Side-chain changes in a nanobody modelled against a Methanobrevibacter protein

The target was the viral late gene transcription factor 3 zinc ribbon domain-containing protein from Methanobrevibacter.

Target sequence, possibly a single domain: MNELMCEMCGSNMLTREGGFYVCQACGTKFPANDSPSGGNQQNNDDGSSSELDNLYELARRANENGDSDFAYKYYSEILIKNPNDWEAQFYAGFFRAYSYDFLDERGIDEFYSSIASAVSIVESLDDVEEKKEAIGIFTDETLGLVENYYTSYSEELEYEGPDGEYYAWYINVLLELSYLLNNYGDLVENVTDDSYNDSVDAWIYSIDIHTPLYKHIGFFDMGEHDKYIDTYVEKIHQYNPDYVKPRPKKIFGII

Starting nanobody, numbered sequentially along the chain: ELQLVESGGGLVQAGGSLTVSCAASGFKFSRASMGWSRQAPGKERELVAGITRGGKKYYADTVKGRFTISRDNAKNTLYLQMNSLKPEDTAMYYCARSTGFFAFDLDSYDYWGQGTQVTVSG

Here is the predicted structure of the unmutated complex.
Amino acid sequence: MNELMCEMCGSNMLTREGGFYVCQACGTKFPANDSPSGGNQQNNDDGSSSELDNLYELARRANENGDSDFAYKYYSEILIKNPNDWEAQFYAGFFRAYSYDFLDERGIDEFYSSIASAVSIVESLDDVEEKKEAIGIFTDETLGLVENYYTSYSEELEYEGPDGEYYAWYINVLLELSYLLNNYGDLVENVTDDSYNDSVDAWIYSIDIHTPLYKHIGFFDMGEHDKYIDTYVEKIHQYNPDYVKPRPKKIFGII
Amino acid sequence: ELQLVESGGGLVQAGGSLTVSCAASGFKFSRASMGWSRQAPGKERELVAGITRGGKKYYADTVKGRFTISRDNAKNTLYLQMNSLKPEDTAMYYCARSTGFFAFDLDSYDYWGQGTQVTVSG
Repeated sequence: MNELMCEMCGSNMLTREGGFYVCQACGTKFPANDSPSGGNQQNNDDGSSSELDNLYELARRANENGDSDFAYKYYSEILIKNPNDWEAQFYAGFFRAYSYDFLDERGIDEFYSSIASAVSIVESLDDVEEKKEAIGIFTDETLGLVENYYTSYSEELEYEGPDGEYYAWYINVLLELSYLLNNYGDLVENVTDDSYNDSVDAWIYSIDIHTPLYKHIGFFDMGEHDKYIDTYVEKIHQYNPDYVKPRPKKIFGII
Repeated sequence: ELQLVESGGGLVQAGGSLTVSCAASGFKFSRASMGWSRQAPGKERELVAGITRGGKKYYADTVKGRFTISRDNAKNTLYLQMNSLKPEDTAMYYCARSTGFFAFDLDSYDYWGQGTQVTVSG
């Protein structure tokens, strides 16, 4: 018989306390999933509310620690109990995307679907400040994921060059991330009275990622993408008329 | 209103250390790439160090190993720690902001502060 291990510290010193296992080494609590049903097991108070609060604590600690697999697990469990939670809806998709060694078109589409669902939940909220907080988080994390992906592989591309085994795949993912950022910006533009600022940030990032693609794809293949990107330069100018699109040659130092 | 206010400049002996800082306001600091440029009298402005929103750092070859750029998003503050200072480091040091992804050249930046003077005497 194997004992359970603490998912946060790896200790096998767990004790059962009601609906939870408690790690005796670090104090972390874990839901005991041996309950008879997925419904409410407690009939005298908000026991399921206490379990949900503990799931949020676990999810947010995993998030803060960068434990993508555990963050995904806990946010997914929150969604089972509270399917209209925008934090869990967003982060389950985020950490699923973040946890792969390689991200592909399907993974990007799946992540965008999670973002769109989370934004739909946010749009239905009455509290304007909660809306602004949520959109700010979605923007910060989406931009961060794209930046982390770009920087994590830029050294490998520089080392291997265009003859590398995964070169074409990596460049295609950058193109798809540029499309994701453009679509994200369109999605959040009018959610609040100032979420257009989040849109402009995303569109600028997309244009920045698009610029090094000239080096790898060539002018023939970029022509339709250039026209598509230039529509977003025009949209940025509605809010920031001084914006200047970066020149492709200024990015060669990365690749 | 967008503002970048540098401080911490001054006179320092060659071989010494100095930290300059930049207080930022009027934009979302945590989303911006930030940098330090410098300009000595009669010379062109040059990028000294840059840092992306995600923390990736760039340094000019002339300062690598001696200078450290850092940021504190909770305080909206950018730092440049300068060690092993040389007389040729004497310049006006400018804080810079970009809303874009990149931080590795001067063309990346769209706003500069008023600067703080660093003078290294030999």

All structures and binding outcomes here were predicted from models rather than measured.

The first variant carried T99Q in the binder's CDR3 loop, where the threonine had only grazed target I204 and Y205. The change rendered the binder stickier in the prediction, and this variant became the running best. Q99 rested against I204 and hydrogen-bonded to target N240, suggesting that the longer amide reached a partner that threonine could not.

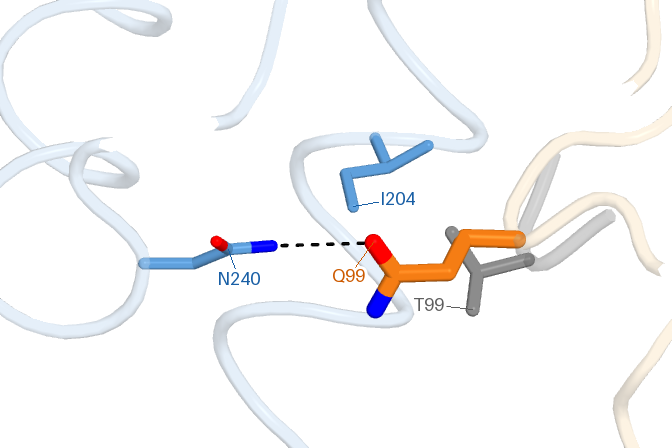
T99Q beside target I204 and N240, with the old side chain gray, the new one orange and target residues blue. Here and below, any dashes link polar atoms that lie close in one sampled model; the description keeps to bonds found in a majority of the models.

The next change, D105E, lengthened a CDR3 aspartate that had no lasting contact with the target. Predicted affinity stayed about level, and the change was not kept. E105 formed a salt bridge with target K249, but the cost of ordering flexible side chains may have offset the attraction.

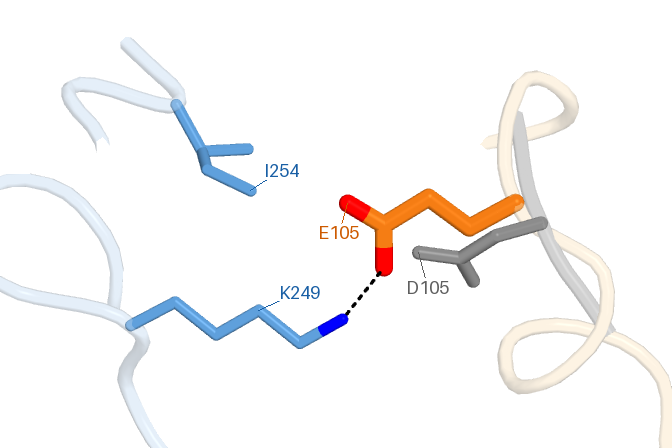
D105E beside target K249 and I254.

F102L replaced a CDR3 ring that lay against target Y150, D208 and P212. Following this change, the complex showed essentially unchanged predicted binding, and F102 was retained. Leucine kept only the contact with D208, so the contacts did not explain why it was tolerated.

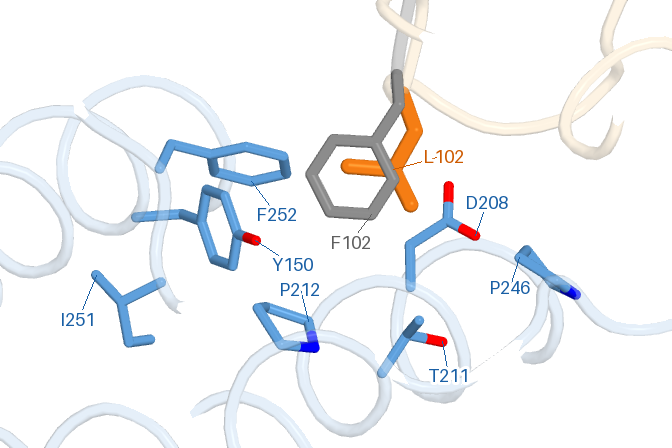
F102L among target residues including Y150, D208 and P212.

G54K and F104W were tried together. In CDR2, the G54 backbone had hydrogen-bonded to target E147, while F104 in CDR3 had no persistent partner. The variant was predicted to be a worse binder and was set aside. K54 touched target G144 and W104 lay on target K250 and I251, but the backbone bond was gone and binder F102 left target P212. These losses may have outweighed the added packing, although neither change was tested alone.

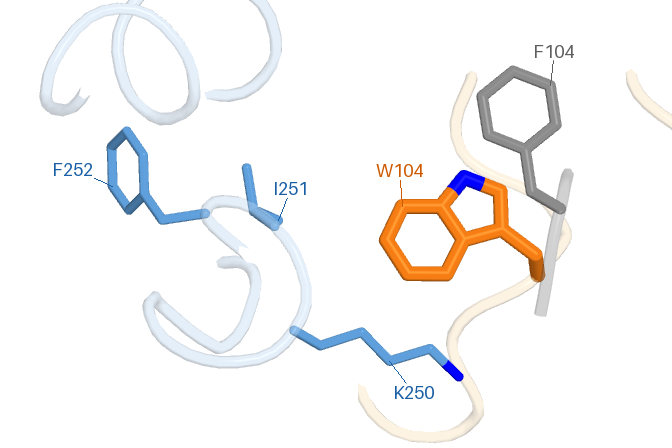
F104W beside target K250, I251 and F252.

R53W and Q99F placed aromatic rings in CDR2 and CDR3. Binder R53 had leaned on target Y205, and Q99 had engaged target I204 and N240. When the pair was introduced into the running best, predicted binding declined steeply, and neither was kept. No reliable binding geometry emerged. Removing a positive charge near an acidic surface and removing a hydrogen-bonding amide were both plausible causes.

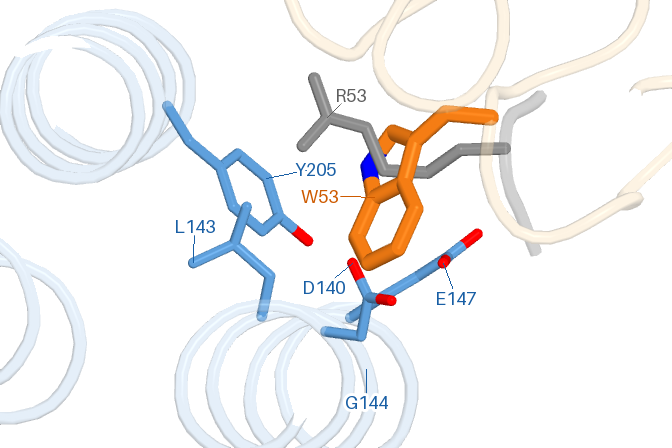
R53W with target D140, L143, G144, E147 and Y205.

Another variant combined Y58P, at a CDR2 position without regular target contact, with F102D, at the ring lying on target Y150, D208 and P212. These changes made the modelled binder far less sticky and were discarded. The nanobody could not be placed with confidence. Proline might have distorted its backbone, and aspartate might have been repelled by D208.

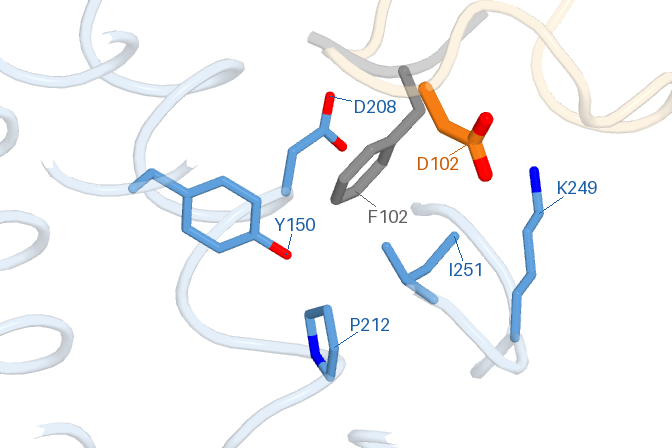
F102D laid onto the earlier design's pose, with target Y150, D208, P212, K249 and I251.

F101H and S108Y both fell in CDR3. F101 had contacted target E147, Y150, Y205 and D208, whereas S108 had no stable partner. Predicted affinity went up, and the variant became the running best. In a shifted pose, H101 lay against target L143 and Y205, hydrogen-bonded to D201 and preserved a backbone bond to D208, while Y108 covered target P246 and P248. Binder R53 took over the D201 salt bridge from binder R31, Q99 moved from target I204 to Y243 and the V244 backbone, and G54 lost its bond to E147. Histidine plausibly suited the acidic surroundings, and aromatic rings often stack well on prolines, but their contributions could not be separated.

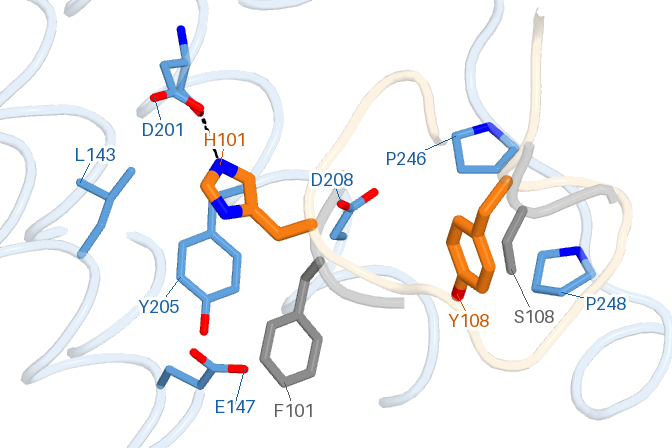
F101H and S108Y with target L143, E147, D201, Y205, D208, P246 and P248.

H101K and F102L then altered that histidine and the neighbouring ring, which now touched target Y150, Y205, D208, I209 and P212. Following these changes, predicted binding was severely impaired, and the running best stood. The model found no dependable pose. The earlier tolerance of F102L cast suspicion on the lysine, although F102 may have mattered more since the pose shifted.

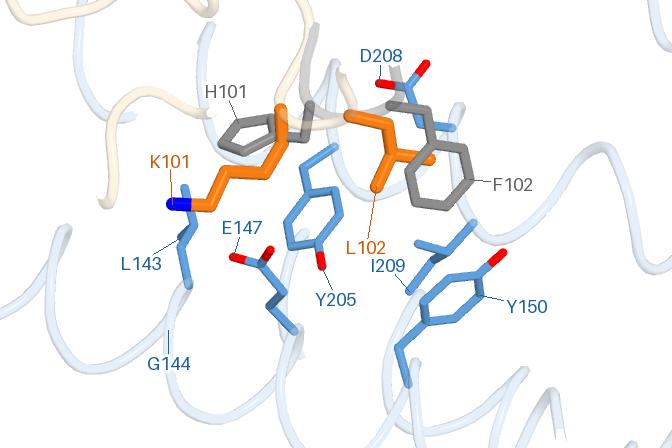
H101K and F102L among target residues including E147, Y150, Y205 and D208.

G100S was paired with D105E in CDR3. G100 had only brushed target I204 and D208, while D105 now rested on target P248 and hydrogen-bonded to the backbone of K249 and K250. This was predicted to be a much worse binder and was dropped. S100 bonded to D208 and E105 kept the aspartate's contacts, so the trouble perhaps lay elsewhere: binder R53 ceded target D201 to R31, F102 left target I209, and binder D107 lost its bond to the backbone of target R247.

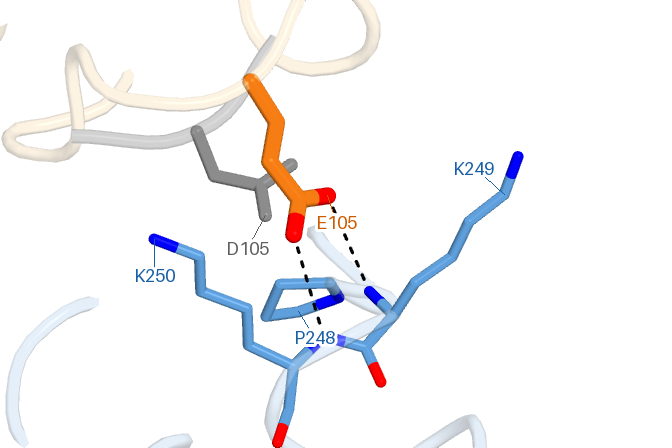
D105E beside target P248, K249 and K250.

R53E and G54D added acidic side chains to CDR2, where R53 had formed salt bridges with target D140 and D201 and G54 had skimmed target E147. When they entered the running best, computed binding declined sharply, and both were rejected. No trustworthy pose remained, probably because the new carboxylates faced an already negative patch.

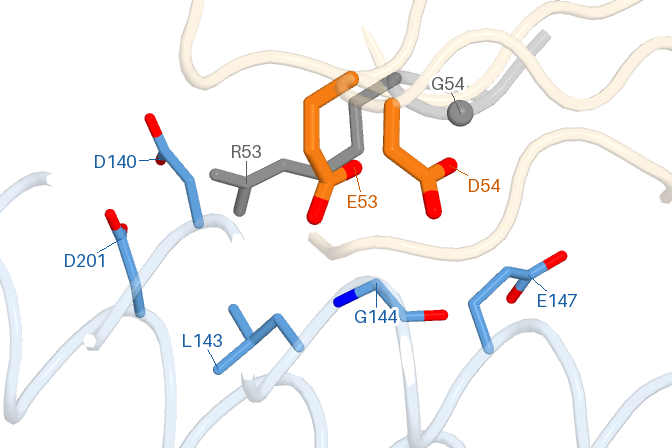
R53E and G54D with target D140, L143, G144, E147 and D201.

G100S was also tried alone, replacing the glycine that lightly touched target I204 and D208. It left the binder far less sticky in the model and was not retained. Serine made the same marginal contacts, while binder D105 lost its bond to the backbone of target K250. A disturbed loop conformation was possible, but the contacts hardly accounted for so large a decline.

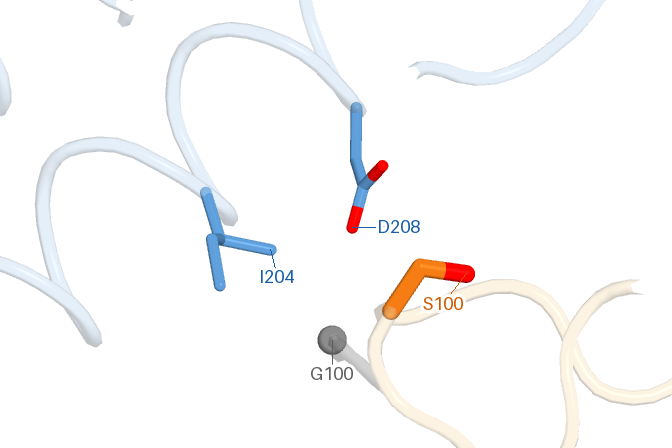
G100S beside target I204 and D208.

F104D and Y108D exchanged CDR3 rings for aspartates. F104 had lain on target K250, and Y108 on target P246 and P248. Predicted affinity went down, so the rings stayed. Each aspartate formed a salt bridge with target K249, but binder D105 lost its hold on P248 and the K249 backbone, and binder R53 traded target D201 for L143. Charge pairing seemed a poor substitute for packing along this stretch.

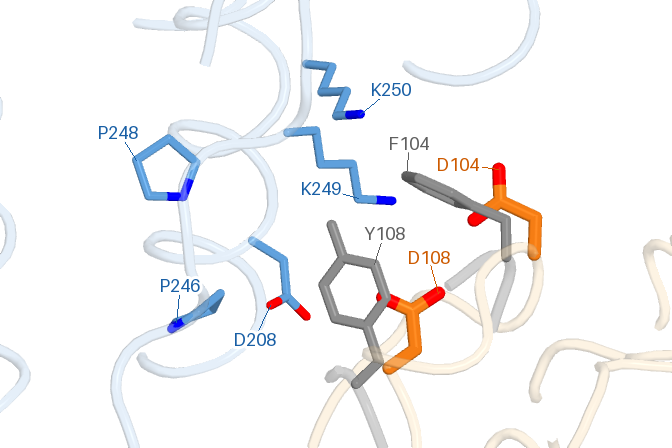
F104D and Y108D with target D208, P246, P248, K249 and K250.

Q99N was next combined with F104D. The binder's glutamine had touched target Y243 and bonded to the V244 backbone, and its phenylalanine had rested on target K250. Following the changes, the modelled complex showed greatly impaired binding, and neither was carried forward. N99 kept the hydrogen bond but lost Y243, D104 scarcely reached target K249, and binder F102 left target Y205 and I209. The shorter side chains may together have loosened the seating of CDR3.

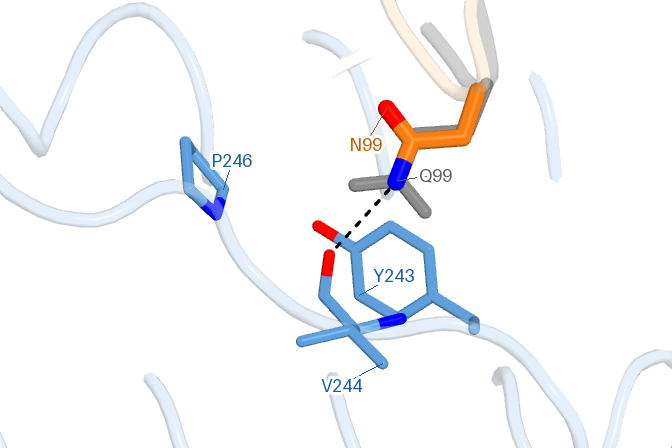
Q99N beside target Y243, V244 and P246.

G54F and G100S replaced binder glycines that made only glancing contact, the former with target E147 and the latter with target I204 and D208. The variant was predicted to be a better binder and became the running best. F54 spread over target D140, L143, G144 and E147, and S100 hydrogen-bonded to D208, although binder R31 lost target G136, T139 and D140. Because G100S alone had fared badly on the same background, the gain pointed to F54, whose ring probably used the open helix surface at G144. Whether serine helped in its presence remained unknown.

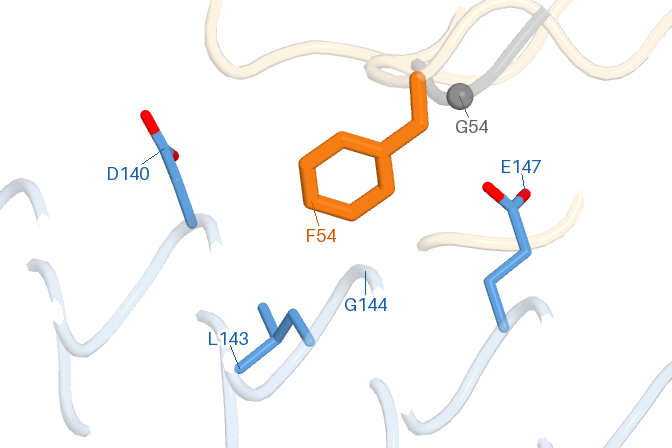
G54F with target D140, L143, G144 and E147.

S100R and Y108W enlarged the binder residues that, respectively, bonded to target D208 and covered target P246 and P248. When both were introduced into the running best, predicted binding fell markedly, and they were abandoned. The complex had no well-defined pose. Arginine might have been too bulky despite its complementary charge, or tryptophan might have fitted the prolines poorly.

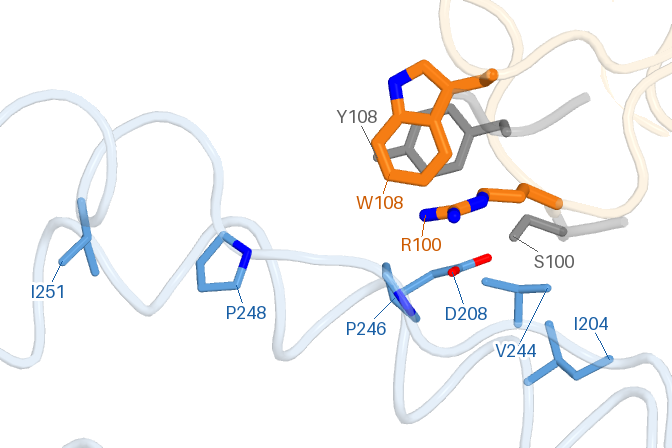
S100R and Y108W among target residues including I204, D208, P246 and P248.

T52M and F104R changed a CDR2 threonine that hydrogen-bonded to target E147 and the CDR3 ring that sat on target K250 and I251. They rendered the binder much less sticky in the prediction and were not adopted. M52 touched E147 without a hydrogen bond, R104 only grazed target Y150, and binder D105 let go of target P248, K249 and K250. Both the missing hydroxyl and repulsion between arginine and the target lysines could have contributed.

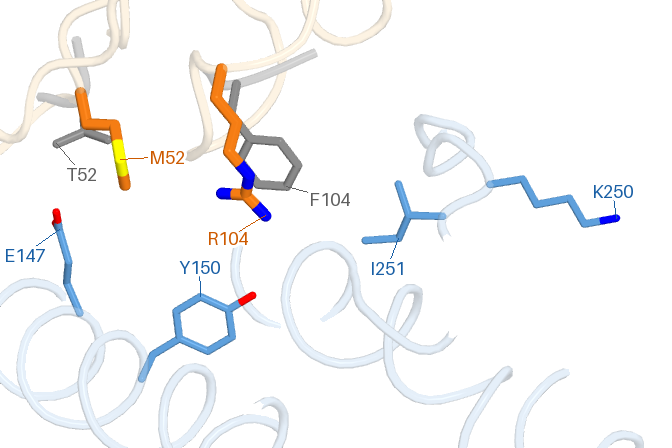
T52M and F104R with target E147, Y150, K250 and I251.

Q99N and D105E shortened one CDR3 side chain and lengthened another. Q99 had engaged target Y243 and V244, and D105 had held target P248 and the backbone of K249 and K250. Predicted affinity dropped, and the running best was unchanged. N99 preserved its contacts, whereas E105 merely lay against K250 and binder F104 lost target I251. Glutamate may have been too long here, but it had made those backbone bonds in an earlier variant, so the cause stayed uncertain.

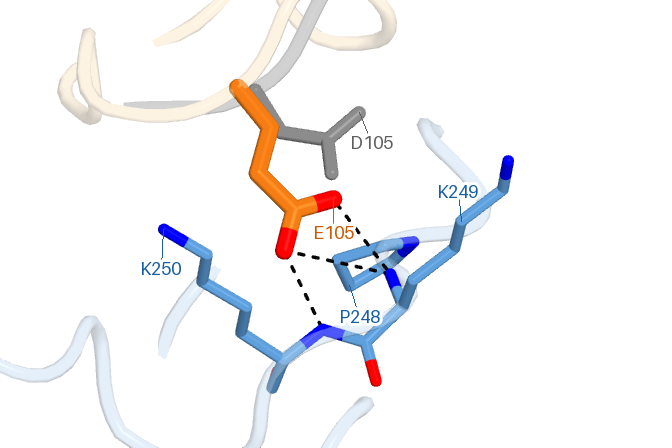
D105E with target P248, K249 and K250.

The overall best design carried G54F, T99Q, G100S, F101H and S108Y. It was predicted to bind far better than the starting nanobody, with a confidently modelled interface.

Final sequence: ELQLVESGGGLVQAGGSLTVSCAASGFKFSRASMGWSRQAPGKERELVAGITRFGKKYYADTVKGRFTISRDNAKNTLYLQMNSLKPEDTAMYYCARSQSHFAFDLDYYDYWGQGTQVTVSG

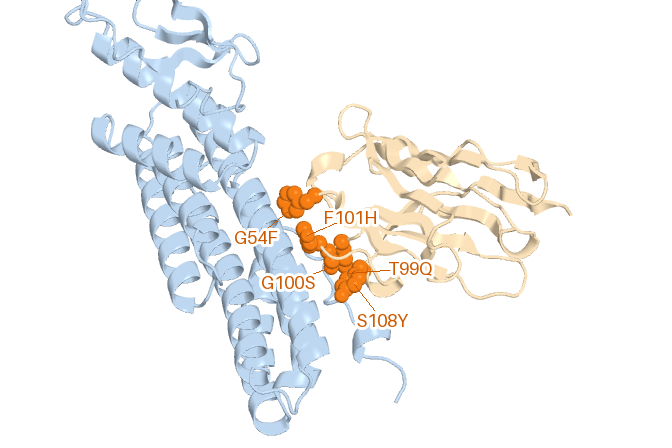
The final complex, with the target pale blue, the binder pale orange and side chains that differ from the start as orange spheres.

Against the target's acidic helices, the predictions favored a binder that mixed polar partners with rings. The polar set comprised R31 facing target D198, R53 bridging target D140 and D201, and T52 and H101 hydrogen-bonding to target E147. Binder F54 covered the surface around target G144, and F102 lay on target Y150, Y205 and I209, although leucine was tolerated there in an earlier pose. Along the target segment from Y243 to I251, the predictions favored binder Q99, D105 and D107 for bonding to the backbone, with F104 and Y108 providing aromatic packing.

The predictions disfavored variants with acids at binder positions 53 and 54, charged residues in place of the rings at 101, 102, 104 or 108, a shorter amide at 99, or arginine at 100. Serine at 100 was accommodated only alongside F54. Most of these preferences came from paired changes, so they applied more securely to the combinations than to any single residue.